Shaping an antibody against a bacterial heavy metal-binding protein

The target is a heavy metal-binding protein from bacteria, or possibly one domain of it.

Target sequence: MITLNVVGMTCNHCVHSVTTALQAVAGVENVSVNLQDGRARVDGKADPQALVRAVEGEGYKAKVLESR

The site spans a helix carrying V52, R53 and E56, strands carrying N5, V7 and K61 to V64, and neighboring loops, including the tail from L65 to R68.

Starting antibody Fv: VH: EVQLVESGGGLVQPGGSLRLSCAASGFTSDNSYVHWVRQAPGKGLEWVASIFLLTSSTSYADSVKGRFTISADTSKNTAYLQMNSLRAEDTAVYYCAREPDDYYDDSDLYFAMAYWGQGTLVTVSS VL: DIQMTQSPSSLSASVGDRVTITCRASQSIDKFLAWYQQKPGKAPKLLIYSASSLQSGVPSRFSGSRSGTDFTLTISSLQPEDFATYYCQQYASIIETFGQGTKVEIK

Predicted starting complex, target first:
């Protein structure tokens, strides 16, 4: 599972746009986008760079989160 | 300690080209955006371009799109702004700016421009 | 593009005054708003991120607030070192935008 931090999602339409874009990335199995914490959780074997590019293509910023 | 140092500014004629550099030290991650922000004499701040180091994805202000290219060489910890077809209105101090390297649970801090260089002056004049 | 309308363009104030600067976003940017201070000949300095979070090392007399798309920077008791130009900036989009700035001058 890869977790992205997504900035700029301000409504449920934004969440749907990001979810759809991430679902289209090769190797993605499941996507969960949470508006309140700005996190997108992606299951599967997708390239993290491709996931970030998909989010950026919708006009939002994304970073890969690191665990402590 | 985190530092950003811009270089490559100078005097150039309209239609000319310049390449700016932003050398970074004290950063440990490519999970970061680098921004160029300019300020014309006596004017406010204007964002110019950004690159996300991890993906090399770029974005540009409409005023520079097609003329400027942002790039990075992560092996040298350096970002670049290639400026072509320069115009008098491009005259400004050019700053580079970066987000913090800390990408843990504070997502909002990750995107604020916390680190700035000293700026490099570009003058476009006949 | 998201436009940031900052007001006033300038103000004159005395040491000890309460100063309020506002920014309005042309559309929702949630809390993704930063405030910067710039002194003549220097690079901008981050003061506030996430509309109301104080950056490390910034004096507590600075504060930020949000009401919908209206954002406010407040200096509770102006000090001599606070005479500067202040900018808001939205970072909700990959296209970044700054307000036009507010110059705070000695009265």
């Amino acid at each position: 599972m890869i977790t992205l931090n997504v900035v700029g999602m301000t409504c449920n339409h934004c969440v749907h746009s990001v979810t759809t874009a991430l679902q289209a990335v090769a190797g993605v199995e499941n996507v969960s986008v949470n508006l309140q914490d700005g996190r997108a959780r992606v299951d599967g074997k997708a390239d993290p760079q491709a996931l970030v590019r998909a989010v950026e293509g919708e006009g939002y910023k994304a970073k890969v989160l690191e665990s402590r | 300690e985190v530092q950003l140092v811009e270089s490559g500014g100078g005097l150039v004629q309209p239609g000319g080209s310049l390449r700016l550099s932003c050398a970074a030290s004290g950063f440990t991650s490519d999970n970061s955006y680098v921004h160029w922000v300019r300020q014309a004499p006596g004017k406010g701040l204007e964002w110019v371009a950004s690159i996300f180091l991890l993906t090399s994805s770029t974005s540009y202000a409409d005023s520079v799109k097609g003329r400027f290219t942002i790039s990075a060489d992560t092996s040298k910890n350096t970002a670049y702004l290639q400026m072509n077809s320069l115009r008098a209105e491009d005259t400004a101090v050019y700053y580079c700016a970066r987000e913090p390297d800390d990408y843990y649970d504070d997502s909002d801090l990750y995107f604020a421009m916390a680190y700035w260089g000293q700026g490099t002056l570009v003058t476009v004049s006949s | 593009d998201i436009q940031m309308t900052q007001s006033p363009s300038s103000l004159s104030a005395s040491v000890g005054d309460r100063v309020t600067i506002t920014c309005r976003a042309s559309q929702s940017i949630d809390k993704f708003l930063a405030w910067y201070q710039q002194k003549p000949g220097k690079a901008p300095k981050l003061l506030i991120y996430s509309a109301s979070s104080l950056q490390s090392g910034v004096p507590s007399r600075f504060s930020g607030s949000r009401s919908g798309t209206d954002f406010t920077l407040t200096i509770s008791s102006l000090q001599p070192e606070d005479f500067a130009t202040y900018y808001c900036q939205q970072y909700a989009s990959i296209i970044e935008t700054f307000g036009q700035g507010t110059k705070v001058e000695i009265k």

Binder residues are always marked VH or VL, and unmarked residues belong to the target. Numbering runs sequentially along each chain. All structures and binding outcomes here come from computation, and none was measured. Each step is compared with the parent, the best design up to that point.

Problem 1. VL F32 rests against V7, while VL A92 grazes V7 and G8. What follows from VL F32→Y with VL A92→N?

Solution. Predicted binding is greatly improved, and both swaps are kept. The tyrosine still rests on V7, the asparagine also brushes T10 and K61, and the VL S93 backbone gains a hydrogen bond to K61. Added polar contact may help, but neither swap can be credited alone.

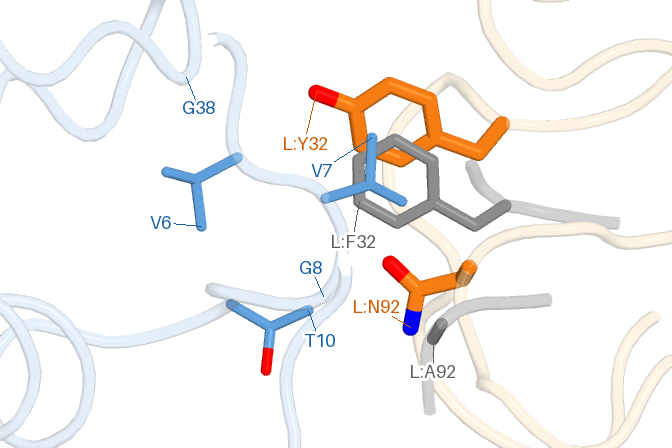
VL F32→Y and VL A92→N near V7, G8 and T10, with old side chains gray, new ones orange and target residues blue. Only one of the repeated predictions is pictured each time, with dashes for its possible hydrogen bonds; the text counts only contacts that most of the models share.

Problem 2. VH Y110 lightly touches K63, and VL I94 lies against K61. How do VH Y110→G and VL I94→T fare together?

Solution. The pair comes out ahead in the prediction and joins the parent. The glycine backbone hydrogen-bonds to K63 and the threonine stays against K61, though VH D105 loses its backbone bond to R39. Shedding a little-used ring may let the loop settle, but the swaps' shares are unknown.

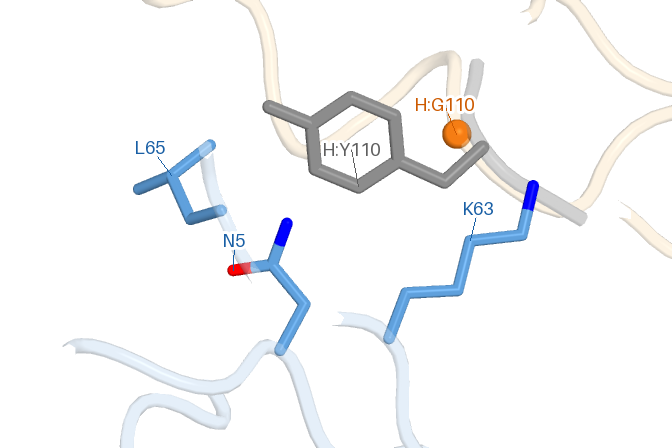
VH Y110→G beside N5, K63 and L65.

Problem 3. VH Y33 lies against K61 and K63, and VL E96 forms a salt bridge with K61. What do VH Y33→W and VL E96→Q do?

Solution. They are predicted to destabilize the complex severely and are dropped. The tryptophan contacts only K61, which the neutral glutamine hardly reaches. Losing the charge pair probably matters, and new backbone bonds to E66 and R39 do not compensate.

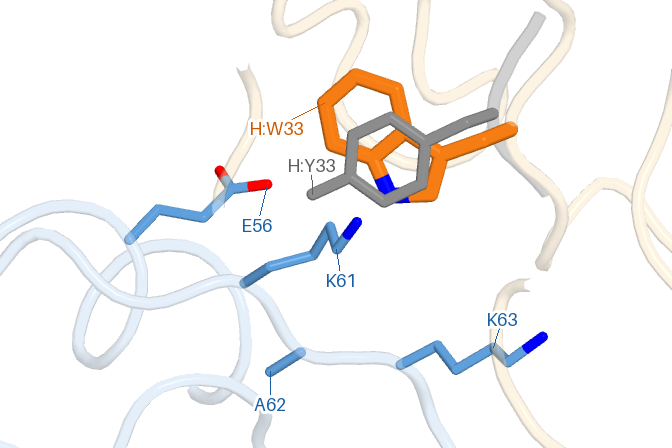
VH Y33→W among E56, K61, A62 and K63.

Problem 4. VH F52 contacts V52 and K63, and VH Y103 contacts K63 and L65. What happens with VH F52→S and VH Y103→F?

Solution. Predicted binding is essentially unchanged, so the parent stays. The serine only skims E56, and the phenylalanine makes a backbone-to-backbone bond with E66. VH Y33 gains hydrogen bonds to E56 and the A62 backbone, while VH S57 loses its bond to E56. Gains and losses may cancel.

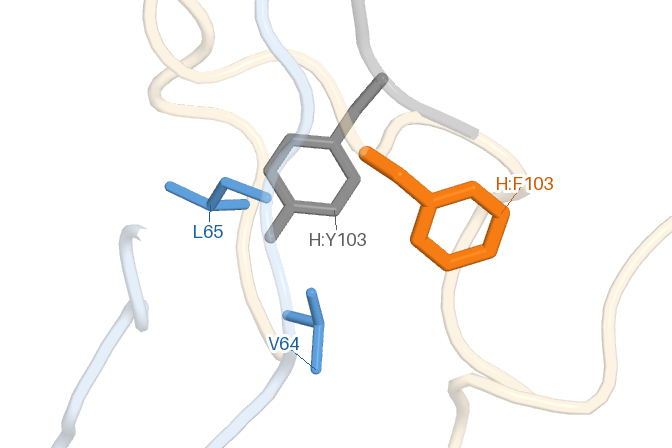
VH Y103→F near V64 and L65, with the old binder laid onto the new pose.

Problem 5. VH F52 sits against V52 and K63, and VH Y104 against S67 and R68. How does the design respond to VH F52→Y with VH Y104→N?

Solution. It falls far behind in the prediction and is set aside. The tyrosine adds a bond to the V64 backbone, but the asparagine finds no lasting contact, and VH N31 leaves K63. Losing the ring against the tail is a plausible cost, though either swap could contribute.

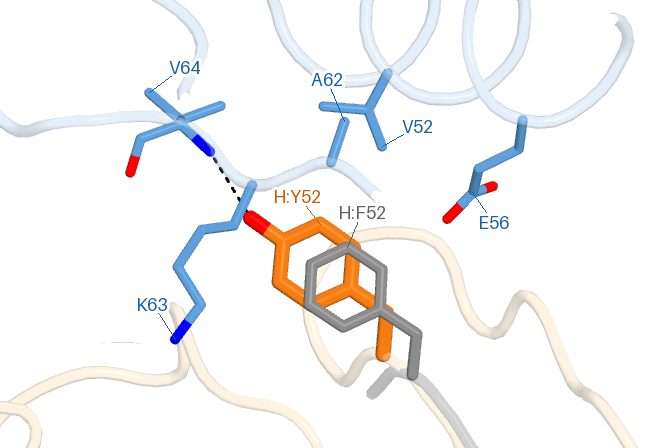
VH F52→Y near V52, E56, K63 and V64.

Problem 6. VH S57 hydrogen-bonds to E56. What is the effect of VH S57→G?

Solution. Predicted binding is reduced, and the serine stays. Glycine scarcely touches E56. It has no hydroxyl to offer the carboxylate and makes the loop more flexible, either of which could explain the loss.

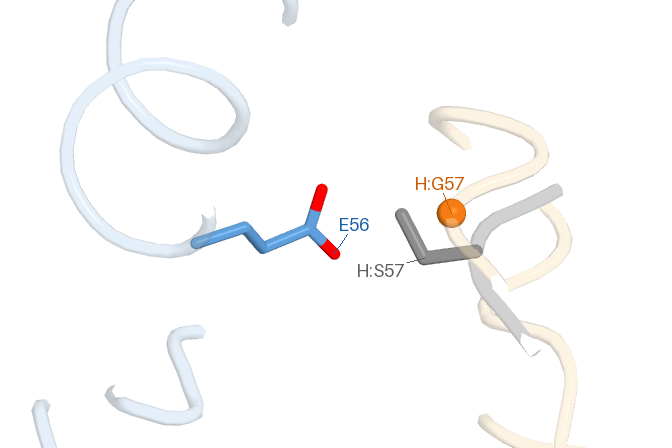
VH S57→G beside E56.

Problem 7. VH F111 nestles among N5, V7, K61, A62 and K63. What does VH F111→R do?

Solution. The swap is predicted to destabilize the complex greatly and is rejected. No reliable binding pose emerges, so new contacts cannot be described. A positive charge probably suits neither the nonpolar V7 and A62 nor the two flanking lysines.

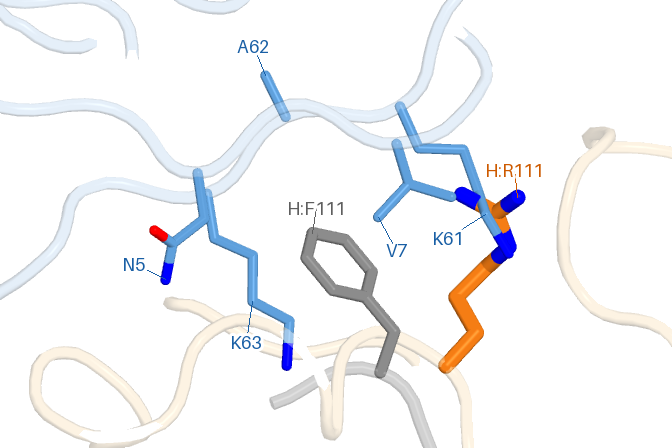
VH F111→R among N5, V7 and K61 to K63, with the variant laid onto the earlier design's pose.

Problem 8. VH T55 lies against V52, R53 and E56 and hydrogen-bonds to the last two, while VH Y104 contacts S67 and R68. What comes of VH T55→S with VH Y104→E?

Solution. Predicted binding is sharply reduced, and neither swap is kept. The serine retains the bonds but loses the packing. The glutamate holds no stable contact, despite the positive R68. Both swaps remove nonpolar surface, a likely cause.

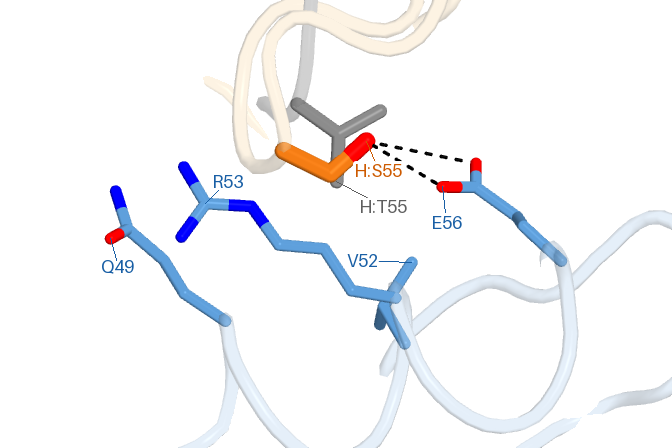
VH T55→S near Q49, V52, R53 and E56.

Problem 9. VH F111 contacts N5, V7 and K61 to K63, and VL Y32 rests on V7. How do VH F111→N and VL Y32→F fare?

Solution. This variant comes out far behind in the prediction and is discarded. The VL phenylalanine still meets V7, but the asparagine trades broad packing for a hydrogen bond to K63. Given step 7, the missing VH ring is the likelier cause.

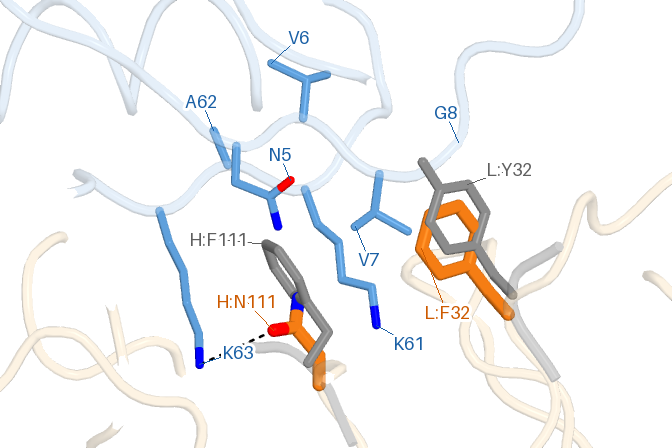
VH F111→N and VL Y32→F around N5, V7 and K61 to K63.

Problem 10. VL D30 makes glancing contact with T10. What does VL D30→L change?

Solution. The prediction is about level, and the parent is retained. Leucine does settle against T10, but a small contact at the edge of the site apparently adds little.

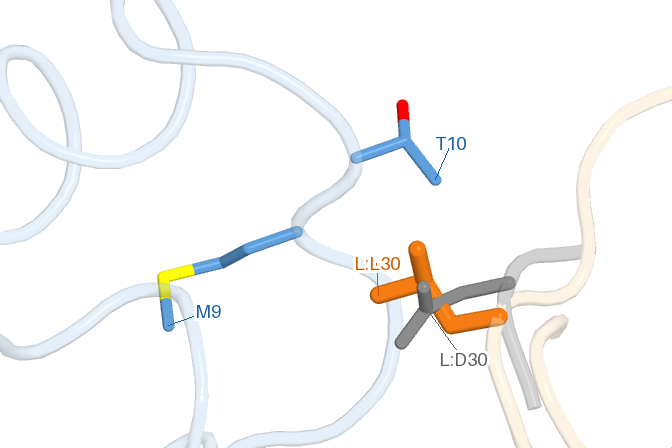
VL D30→L beside M9 and T10.

Problem 11. VL Y32 rests on V7, and the VL Y91 backbone hydrogen-bonds to K61. What follows from VL Y32→K with VL Y91→K?

Solution. Predicted binding drops steeply, so both tyrosines stay. VL K32 hardly meets V7, and VL K91 puts a positive charge near K61 without the backbone bond. Lost packing and repulsion probably outweigh a new contact between VH S107 and N5.

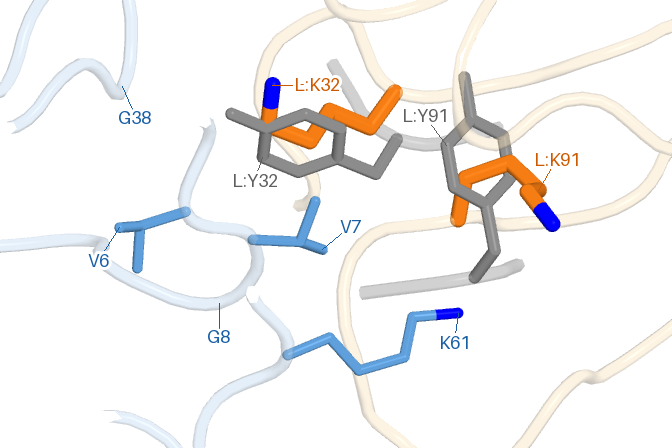
VL Y32→K and VL Y91→K near V7, G8 and K61.

Problem 12. VH F52 contacts V52 and K63, while VL K31 just brushes Q36. What happens with VH F52→Y and VL K31→Q?

Solution. The pair is predicted to destabilize the complex and is not adopted. The glutamine makes no persistent contact. As in step 5, the tyrosine bonds to the V64 backbone while VH N31 leaves K63. Its hydroxyl may displace that neighbor, though this swap is not tested alone.

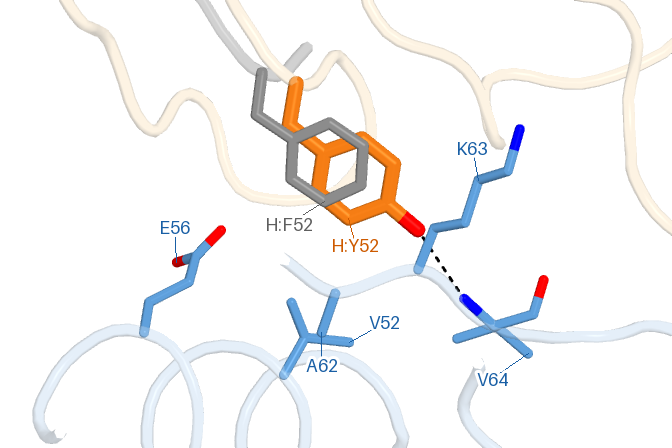
VH F52→Y beside V52, A62, K63 and V64.

Problem 13. VH Y33 lies against K61 and K63, and the VH G110 backbone bonds to K63. How do VH Y33→L and VH G110→S fare?

Solution. Predicted binding holds about steady, and the parent stands. The leucine only grazes K61, whereas the serine bonds to N5 and lies against K63. VH S107 gains contact with L65, and VH F111 loses N5. The serine may offset what the leucine gives up.

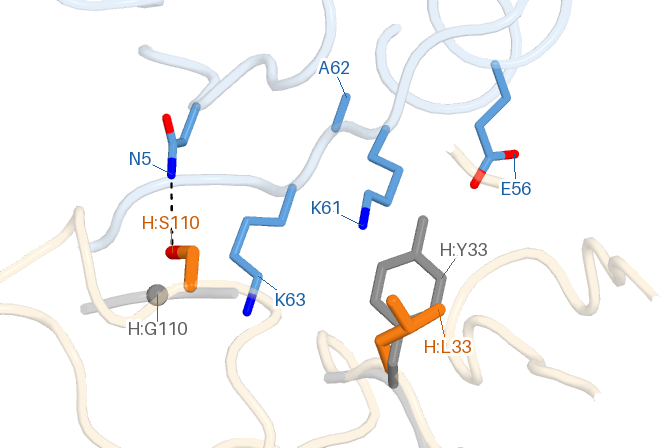
VH Y33→L and VH G110→S near N5, E56, K61 and K63.

Problem 14. VH F52 sits against V52 and K63. What is the effect of VH F52→M?

Solution. The swap is predicted to stabilize the complex and is carried forward. Methionine lies against E56 instead, VH Y33 gains bonds to E56 and the A62 backbone, and VH L54 meets Q49. A flexible side chain may let these neighbors settle. Serine in step 4 brought the same gains without a net benefit, so methionine's own packing may also count.

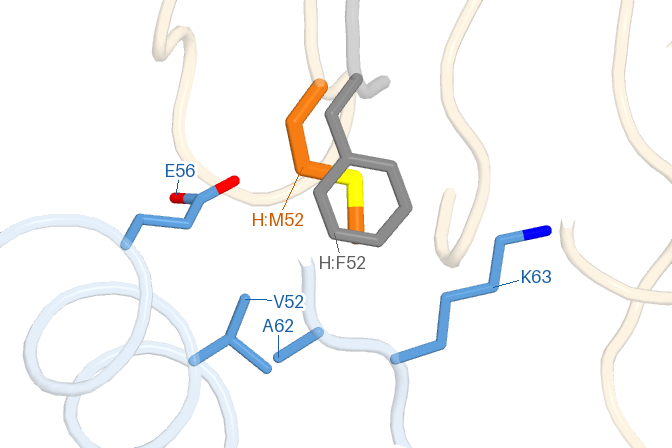
VH F52→M among V52, E56, A62 and K63.

Problem 15. VL E96 forms a salt bridge with K61. What does VL E96→L do?

Solution. Predicted binding is reduced, so the glutamate remains. Leucine scarcely contacts K61, and the VL Y91 backbone bond to that lysine also goes. VH E99 picks up a salt bridge to K61, apparently an incomplete substitute. This fits step 3, which removed the same charge.

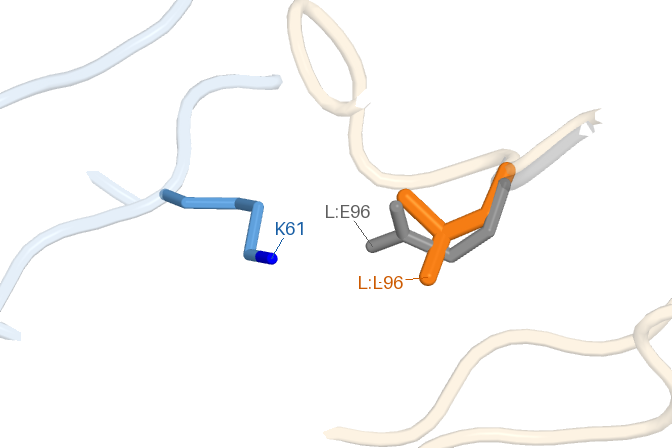
VL E96→L beside K61.

Problem 16. VH T55 contacts V52, R53 and E56, with a hydrogen bond to E56. How does VH T55→V fare?

Solution. It comes out behind in the prediction and is dropped. Valine lies against Q49, V52 and R53 but cannot bond to E56, and VH L54 loses its backbone bond to Q49. Taken with step 8, this suggests that threonine's hydroxyl and methyl both serve here.

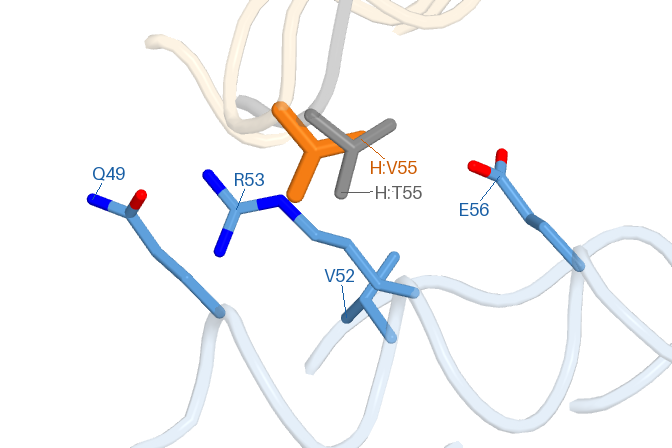
VH T55→V near Q49, V52, R53 and E56.

Problem 17. The VL Y91 backbone hydrogen-bonds to K61. What results from VL Y91→R?

Solution. The complex is predicted to be less stable, and the tyrosine stays. The backbone bond survives, but arginine brings positive charge close to K61, and VH Y104 loses its packing on E66. Repulsion is the likely reason, consistent with step 11.

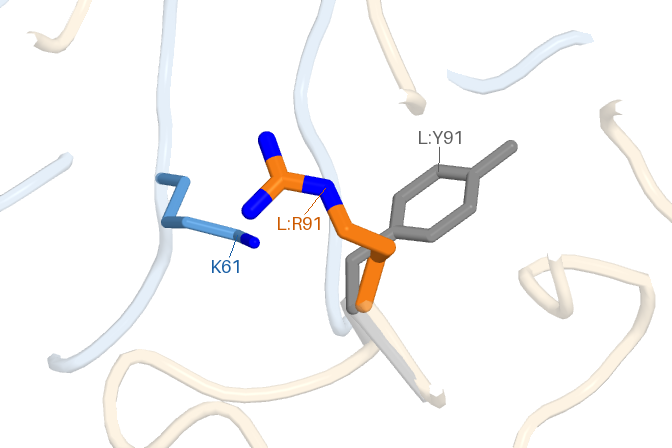
VL Y91→R beside K61.

Problem 18. VH N31 contacts K63 and hydrogen-bonds to E66 and the V64 backbone. VH L54 contacts V52 and bonds to Q49 through its backbone. What do VH N31→D and VH L54→Y do?

Solution. Predicted binding is reduced, and the parent is kept. The tyrosine adds contact with P48 and another bond to Q49, but the aspartate loses the bond to E66. VH Y103 also leaves E66, and VH Y104 loses a bond to T3. An acid near E66 may unsettle the tail, although the swaps are not separated.

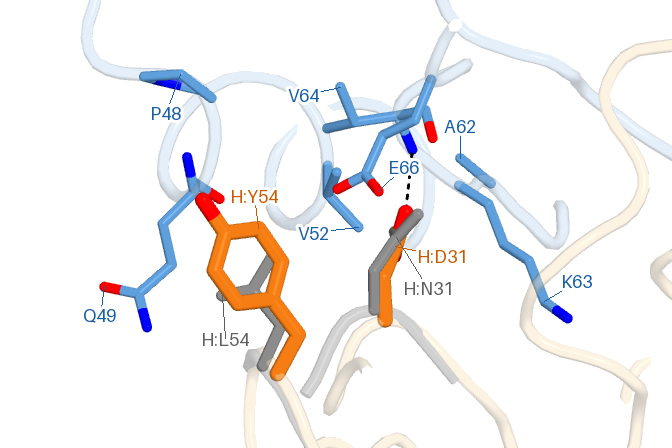
VH L54→Y and VH N31→D near P48, Q49, V64 and E66.

The best design overall comes from step 14 and carries VH F52→M, VH Y110→G, VL F32→Y, VL A92→N and VL I94→T. Its predicted binding is far better than the start's, and its interface is modelled with confidence.

Final design: VH: EVQLVESGGGLVQPGGSLRLSCAASGFTSDNSYVHWVRQAPGKGLEWVASIMLLTSSTSYADSVKGRFTISADTSKNTAYLQMNSLRAEDTAVYYCAREPDDYYDDSDLGFAMAYWGQGTLVTVSS VL: DIQMTQSPSSLSASVGDRVTITCRASQSIDKYLAWYQQKPGKAPKLLIYSASSLQSGVPSRFSGSRSGTDFTLTISSLQPEDFATYYCQQYNSTIETFGQGTKVEIK

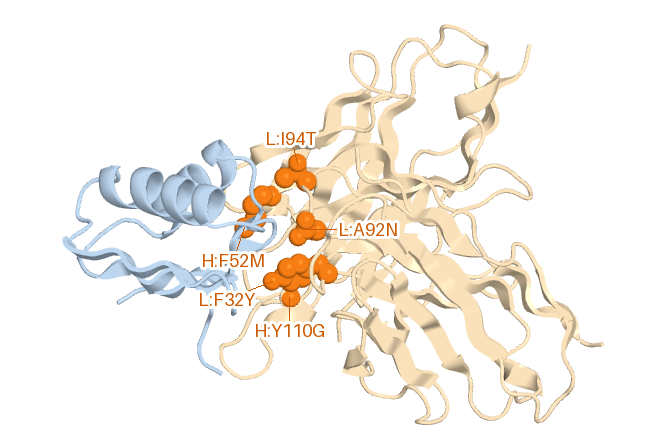
The whole final complex, with the target pale blue, the binder pale orange and side chains that differ from the start as orange spheres.

The predictions favor a binder built around the K61 to K63 strand. They favor an aromatic ring at VH 111 between the lysines and V7, and an acid at VL 96 for K61, while VH E99 pairs with K63 throughout the best design's interface. On the helix, they favor hydroxyls for E56 from VH T55 and VH S57, with flexible methionine at VH 52. With less certainty, because the swaps came in pairs, they favor rings at VL 32 for V7 and VH 104 for the tail, a small residue at VH 110, and neutral asparagine at VH 31 near E66. They disfavor positive charge near the lysines, as at VL 91 or VH 111, and trading broad packing for a lone hydrogen bond.